# Reading a nanobody interface on a CENP-V/GFA protein

Let's begin with the surface our binder covers. It belongs to a bacterial CENP-V/GFA domain-containing protein, and it spans a group of strands, their neighbouring loops and the amino terminus.

Here is the target: MPSLLTLQGSCLCGAIGFEAKGAFTGFYLCHCQHCQKDTGSAHGANVFLEGATIEWLKGVAALTTYTLPGTRHSKSFCQHCGSALPTLNGSDLRVPAGCLDKAPPLTPSAHLFTASMAQWEPALGDIPRFKALP

And here is our starting nanobody: EVQLVESGGGVVQPGGSLRLSCAASGFTIYLKAMYWYRQAAGIERELIASIDFFGLGDYADSVKGRFTISRDNSENTMYLQMNSLRAEDTGLYYCVKPRPTSEEYPEPSFVWGQGTLVTVSS

Predicted starting complex, target first:
């Protein structure tokens, strides 16, 4: 069988929980400016599933989806805490990696849109590292 | 109706080459994940190659360096180029794609072709 995944996750406040199933098609780090604005960070990290279903185990009434006018950029999030949640388009599911409760047995497939990468991102390997607050 | 039809199988000697085709109908293969599986007699089907929606291929260790997956969007056809064939490559070769979920197919599933037979023998 091709790789079928079952992914479980929740929002930051715990009000929304989900279970997603589908065929894994890619795990990408998108560095475009829309993803930077969307996440407030260097990139959006997303797992993609085809032929997918999602079951909202609780709290789906708090799920909010925004689509940026004039674009195909959408984000789904919890209206209470703002944290990112999956977006289903037809049978194609985009799952923010950070909302998963357990790390999937996956590594990222590629970086996308590195030409639009934040200026500070390439230096991350060179800055000091602390195991906790210094 | 979503259909996958494999062709290009046949008998070849060790070291030979074959090119398998998977003609798709009922959907466009552009930006879709697709797979090649093979089944030797008495063994479970094994994933040997995949192509992601960007066209990047991935391969099982047993075929890496010898097989190349590709697609031609204008012909709506996926290919498997098989070089340096070995007796162990003998089997029935299937193309596969994820099936869109629907009322008829509410759970994740796959569309399989009927397979094309490859025999590698001296």
């Amino acid at each position: 069988m091709p790789s079928l995944l079952t992914l479980q996750g929740s929002c930051l406040c715990g009000a929304i929980g989900f279970e997603a199933k589908g065929a894994f098609t890619g795990f990408y780090l998108c560095h475009c400016q829309h993803c930077q604005k969307d996440t407030g960070s260097a990139h959006g990290a997303n797992v993609f599933l085809e032929g997918a279903t999602i079951e909202w185990l609780k709290g789906v009434a708090a799920l909010t989806t925004y689509t940026l006018p004039g674009t195909r950029h959408s984000k789904s999030f919890c209206q209470h805490c703002g944290s990112a949640l999956p977006t289903l388009n037809g049978s194609d599911l985009r799952v923010p990696a950070g909302c998963l409760d357990k790390a999937p047995p996956l590594t990222p497939s590629a970086h996308l849109f590195t030409a639009s990468m934040a200026q500070w991102e390439p230096a991350l390997g060179d800055i000091p590292r602390f195991k906790a607050l210094p | 109706e979503v259909q996958l039809v494999e062709s290009g199988g046949g008998v070849v000697q060790p070291g030979g080459s074959l090119r398998l085709s998977c003609a798709a109908s009922g959907f466009t293969i552009y930006l879709k994940a697709m797979y090649w599986y093979r089944q030797a007699a008495g063994i479970e089907r094994e994933l040997i190659a995949s192509i992601d929606f960007f066209g990047l291929g991935d391969y099982a260790d047993s075929v890496k360096g010898r097989f190349t997956i590709s697609r031609d969007n204008s012909e709506n056809t996926m290919y498997l180029q098989m070089n340096s064939l070995r007796a162990e490559d003998t089997g029935l070769y299937y193309c596969v794609k994820p099936r869109p979920t629907s009322e008829e197919y509410p759970e994740p599933s796959f569309v399989w072709g009927q397979g094309t037979l490859v025999t590698v023998s001296s």

Numbering runs sequentially along each chain, without an antibody scheme. Nothing here is measured: every structure and every effect on binding is computed. Each trial modifies the best design so far, which we call the reference, and we carry substitutions forward only when the variant improves on it.

## 1. K32F

In this model, K32F appears to leave the binder far worse at binding the target. The lysine, in CDR1, lightly brushes the target's E50 and D92, while the phenylalanine variant cannot be placed reliably. Both target residues are acidic, so we can infer that a positive charge suits this spot better than an aromatic ring.

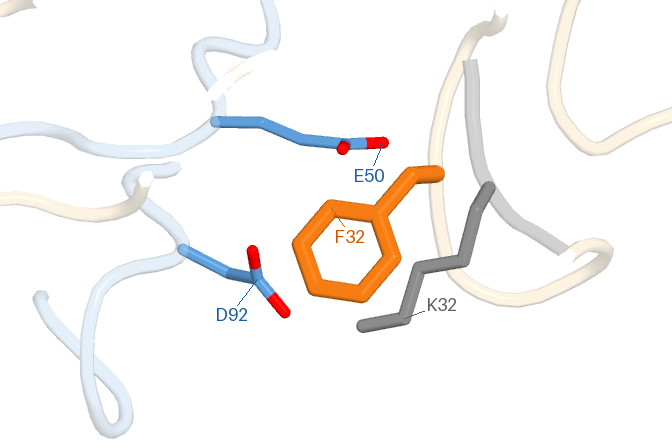
K32F is laid onto the earlier pose near target E50 and D92, with the old side chain gray, the new one orange and target residues blue. Dashes in these pictures mark polar contacts in a single prediction; some don't hold up in repeat predictions, and the text doesn't count them.

## 2. L31T and F110V

Together, L31T and F110V are predicted to be highly detrimental to binding, relative to the reference. L31, in CDR1, only grazes target E50, but F110, in CDR3, rests against target M1, P2, L4 and A23. The variant has no dependable pose. I suspect valine is too small for that nonpolar patch, though we cannot separate the two substitutions.

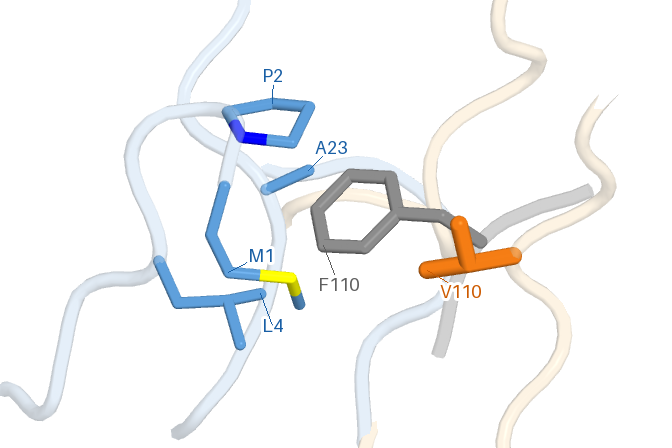
F110V is overlaid on the earlier pose beside target M1, P2, L4 and A23.

## 3. P108V

Once P108V is in place, the binder is expected to hold the target far more loosely. This CDR3 proline lies against target K21; with valine, no convincing complex emerges. Both side chains are nonpolar, so the loss may lie in proline's restraint of the loop backbone.

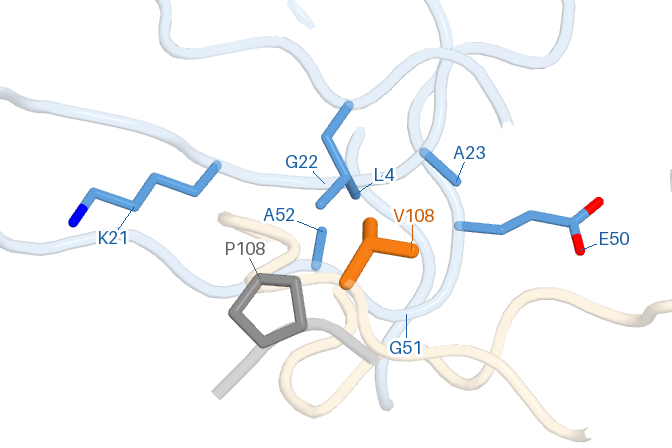
P108V is set on the earlier pose near target L4, K21, G22 and A23.

## 4. T101V

If we build in T101V, the target is predicted to find the binder a tighter partner. The CDR3 threonine sits against target G51 and T53 and hydrogen-bonds to S91 and the backbone of A52. Valine keeps the packing and the bond from its own backbone to S91, but gives up the hydroxyl's bonds. Perhaps those bonds do not repay the cost of taking a hydroxyl out of water. We carry T101V forward.

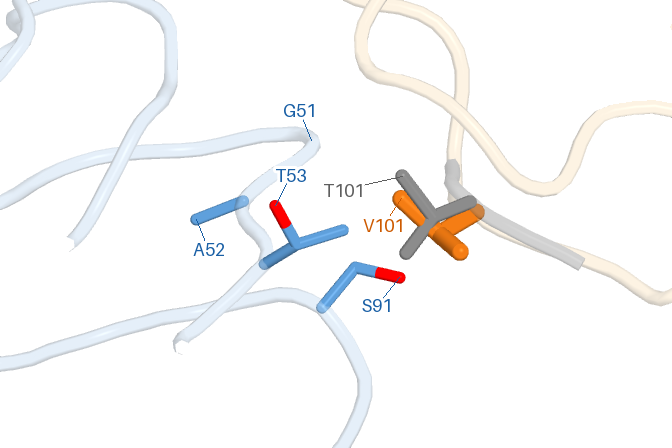
T101V is shown with target G51, A52, T53 and S91.

## 5. F53M

The binder with F53M is computed to outbind the reference. In that reference, F53 of CDR2 only skims target T25 and Y28, whereas methionine settles against Y28 and F48. A flexible chain plausibly fits these aromatic rings better than a rigid one does. F53M joins the reference.

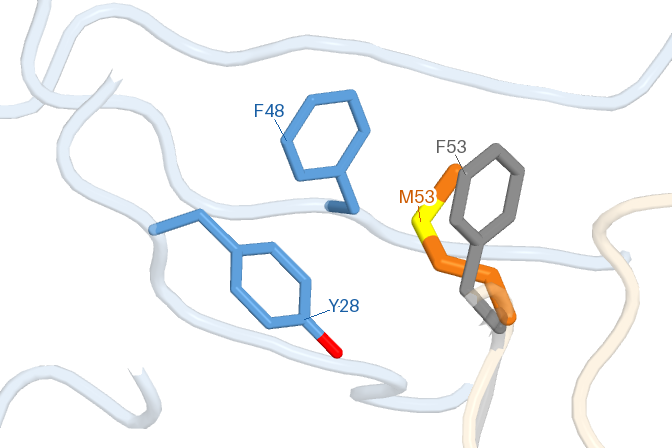
F53M appears beside target Y28 and F48.

## 6. L31E and D58K

In this model, L31E with D58K appears to improve binding. Leucine makes only glancing contact with target E50 and R72, while glutamate forms a salt bridge with R72. In CDR2, D58 has no lasting contact, and lysine just reaches target S109. The salt bridge is the tempting explanation, but neither substitution is tested alone. We keep both.

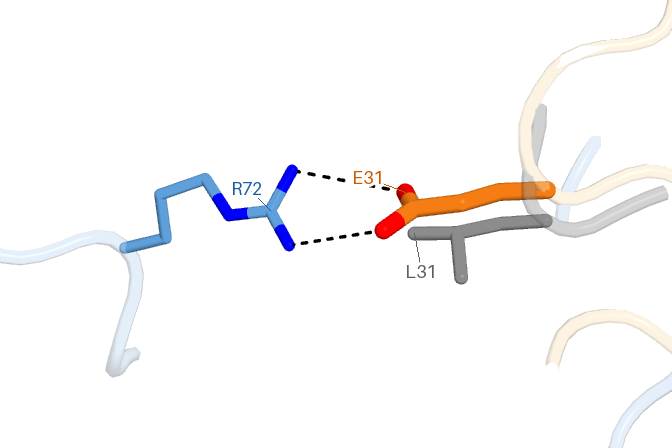
L31E is shown with target R72.

## 7. S102T

Relative to the reference, S102T is predicted to be about neutral for binding. Neither serine nor threonine at this CDR3 position steadily engages the target, which may be why the extra methyl matters little. Elsewhere, binder P108 loses its packing against target G22. We keep serine.

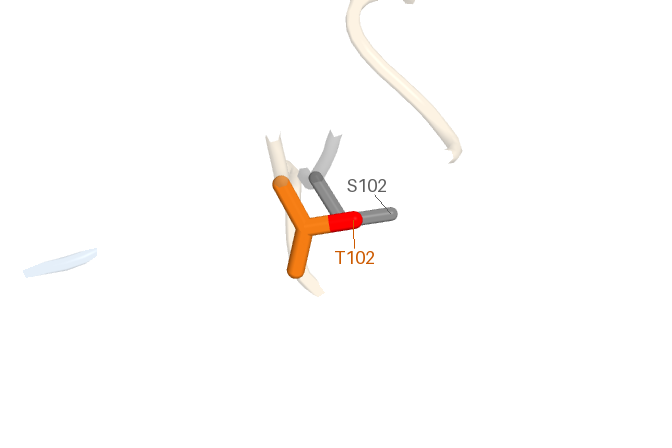
S102T is shown with no target residue close enough to draw.

## 8. Y35I and V101S

Once Y35I and V101S are introduced, the modelled binder holds the target more loosely. In CDR1, Y35 brushes target F24 and T25, while isoleucine leans on P2. Serine at 101 restores the hydrogen bonds threonine made, but loses the packing against target T53. Meanwhile, binder F110 gains contact with target M1, and binder W112 loses its packing on P2.

Notice that a hydroxyl at 101 again accompanies the poorer design. That fits a preference for nonpolar packing there, although Y35I could also be responsible. We keep neither.

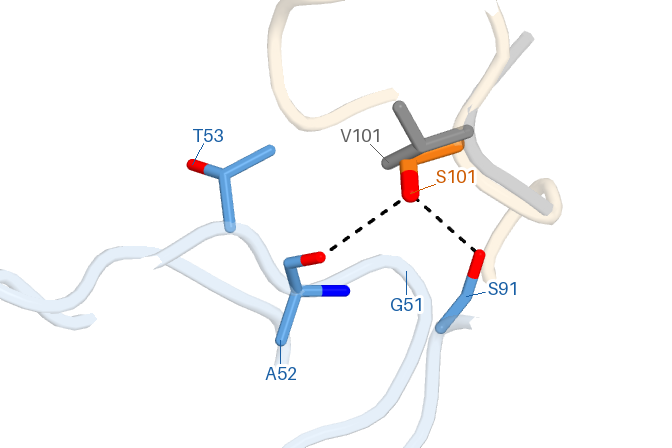
V101S appears among target G51, A52, T53 and S91.

## 9. K32N and P108N

If we engineer in K32N and P108N, the target is expected to find a much looser partner. In the current reference, K32 lies against target E50 and forms a salt bridge with D92, while P108 nestles against target L4, K21 and G22. The variant cannot be positioned with confidence. The asparagines remove both a charge and a backbone restraint, and either loss might be enough.

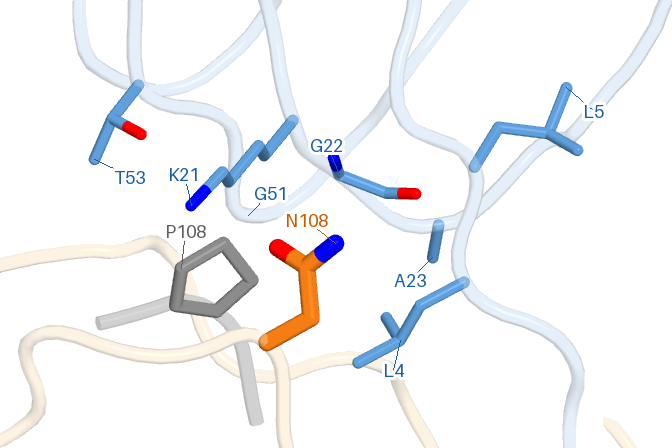
P108N is laid onto the earlier pose near target L4, K21 and G22.

## 10. P98R

The binder with P98R is predicted to fall far short of the reference. This CDR3 proline fits against target A23 and E50. You might imagine arginine pairing with that glutamate, but the variant yields no trustworthy pose. Its long side chain may not fit, or the loop may depend on proline's shape.

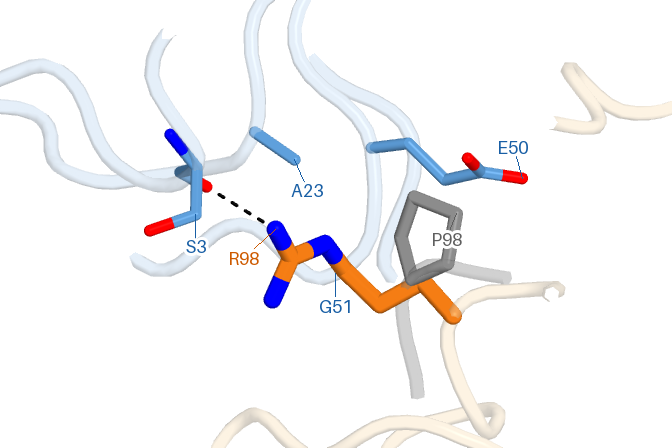
P98R is shown with target S3, A23, E50 and G51.

## 11. K32W

In this model, K32W appears to leave binding much weaker. Tryptophan cannot reproduce lysine's salt bridge to target D92, and we get no reliable pose to show whether it covers E50. Together with K32F, this suggests that aromatic bulk is a poor replacement for charge beside these acids.

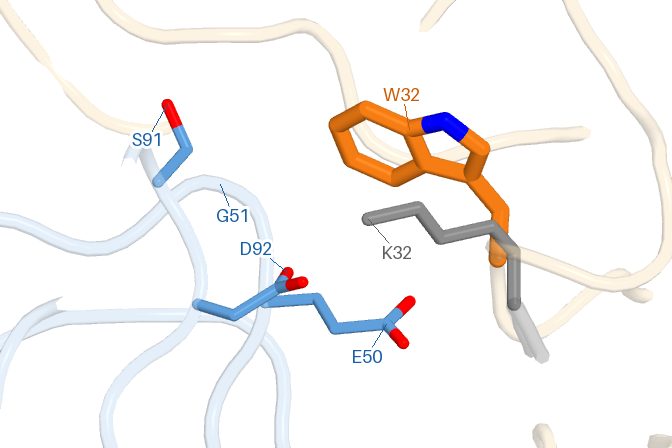
K32W appears near target E50, G51, S91 and D92.

## 12. A33Y

A33Y is computed to be roughly neutral for binding, relative to the reference. Like alanine, tyrosine at this CDR1 position rests on target T25 and hydrogen-bonds through its backbone to E50, although binder M53 loses its packing against target F48. A backbone bond needs no particular side chain, which may explain the tolerance. Alanine stays.

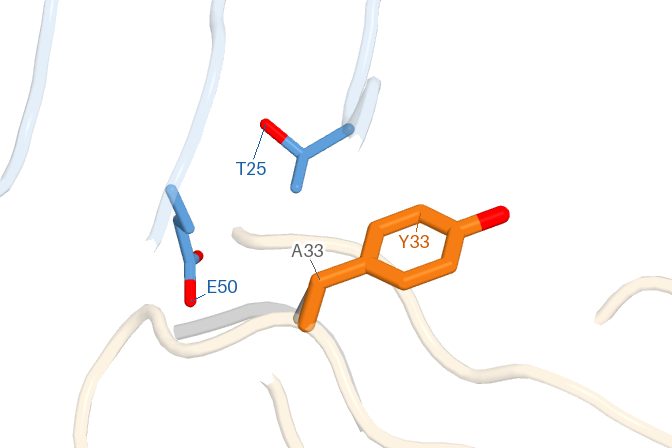
A33Y is shown beside target T25 and E50.

## 13. P106V

Once P106V is made, the binder is predicted to grip the target more loosely. Proline and valine at this CDR3 position both merely graze target T53, so the contacts do not explain the result. A change in loop stiffness is one possibility. We keep proline.

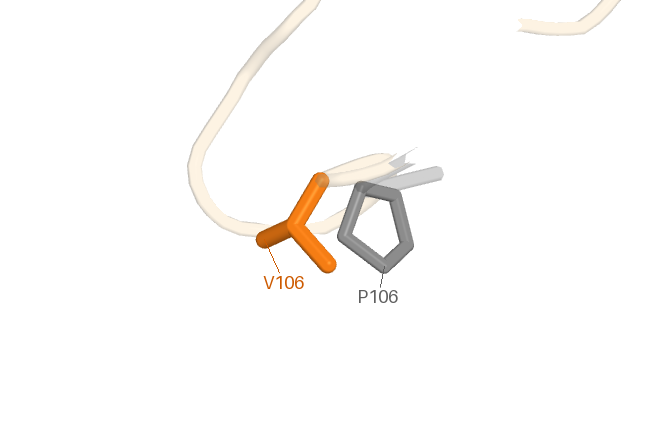
P106V appears with no target residue near enough to draw.

## 14. F54I

If we put in F54I, the target is expected to find an essentially unchanged partner. The CDR2 phenylalanine lies against target Y28 and L112, and isoleucine retains only Y28. I infer that the L112 contact adds little. The reference keeps F54.

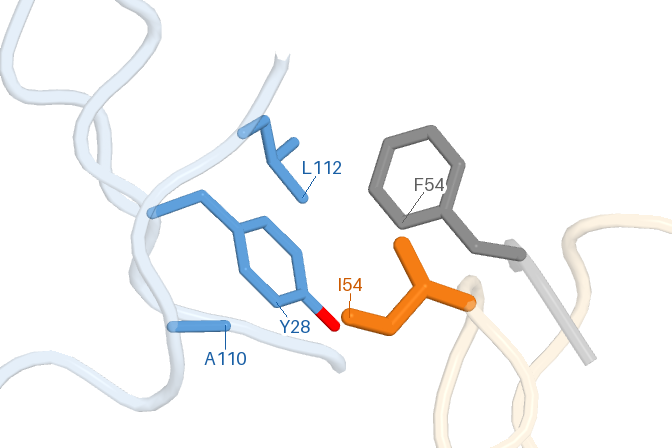
F54I is shown with target Y28, A110 and L112.

## 15. D52Y

The binder with D52Y roughly matches the reference in predicted binding. The CDR2 aspartate hydrogen-bonds to target Y28; tyrosine instead packs against F24 and T25. Elsewhere, binder E31 loses its salt bridge to target R72, and binder P108 its packing on G22. Gains and losses may cancel, and we keep aspartate.

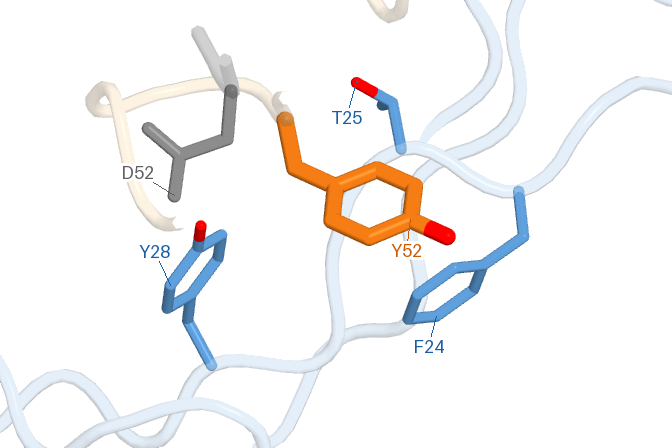
D52Y appears beside target F24, T25 and Y28.

## What this target wants

The best design overall carries L31E, F53M, D58K and T101V. It is predicted to bind far better than the start, with moderate confidence in its modelled interface.

Here is its sequence: EVQLVESGGGVVQPGGSLRLSCAASGFTIYEKAMYWYRQAAGIERELIASIDMFGLGKYADSVKGRFTISRDNSENTMYLQMNSLRAEDTGLYYCVKPRPVSEEYPEPSFVWGQGTLVTVSS

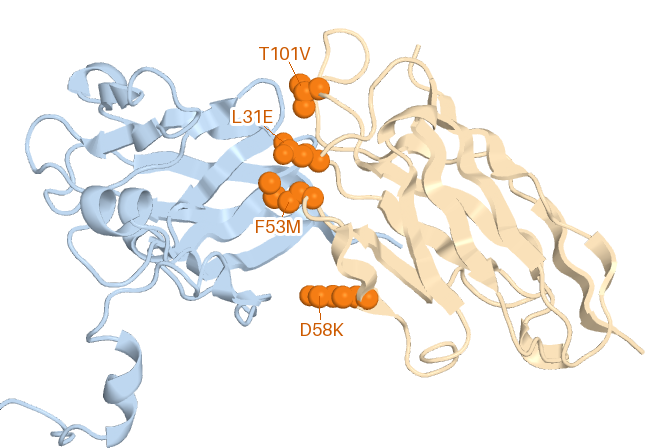
The whole final complex shows the target in pale blue and the binder in pale orange, with side chains that differ from the start as orange spheres.

So what do the predictions favor? In CDR1, they favor complementary charges: above all lysine at 32, facing target E50 and D92, and probably glutamate at 31, facing R72, though its benefit is seen only alongside D58K. In CDR2, they favor flexible, nonpolar methionine at 53 against target Y28 and F48. Binder positions 33, 52 and 54 also meet the target, but each tolerates the alternative tried.

In CDR3, they favor valine at 101 against target G51 and T53, and prolines at 98, 106 and 108. The binder's aromatic F110, with framework Y37 and W112, covers the target's nonpolar amino terminus and seems worth preserving, although none of these is tested alone.

Finally, the predictions warn against trading the charge at 32 for bulk, replacing those prolines, or choosing a polar side chain at 101 simply because it offers more hydrogen bonds.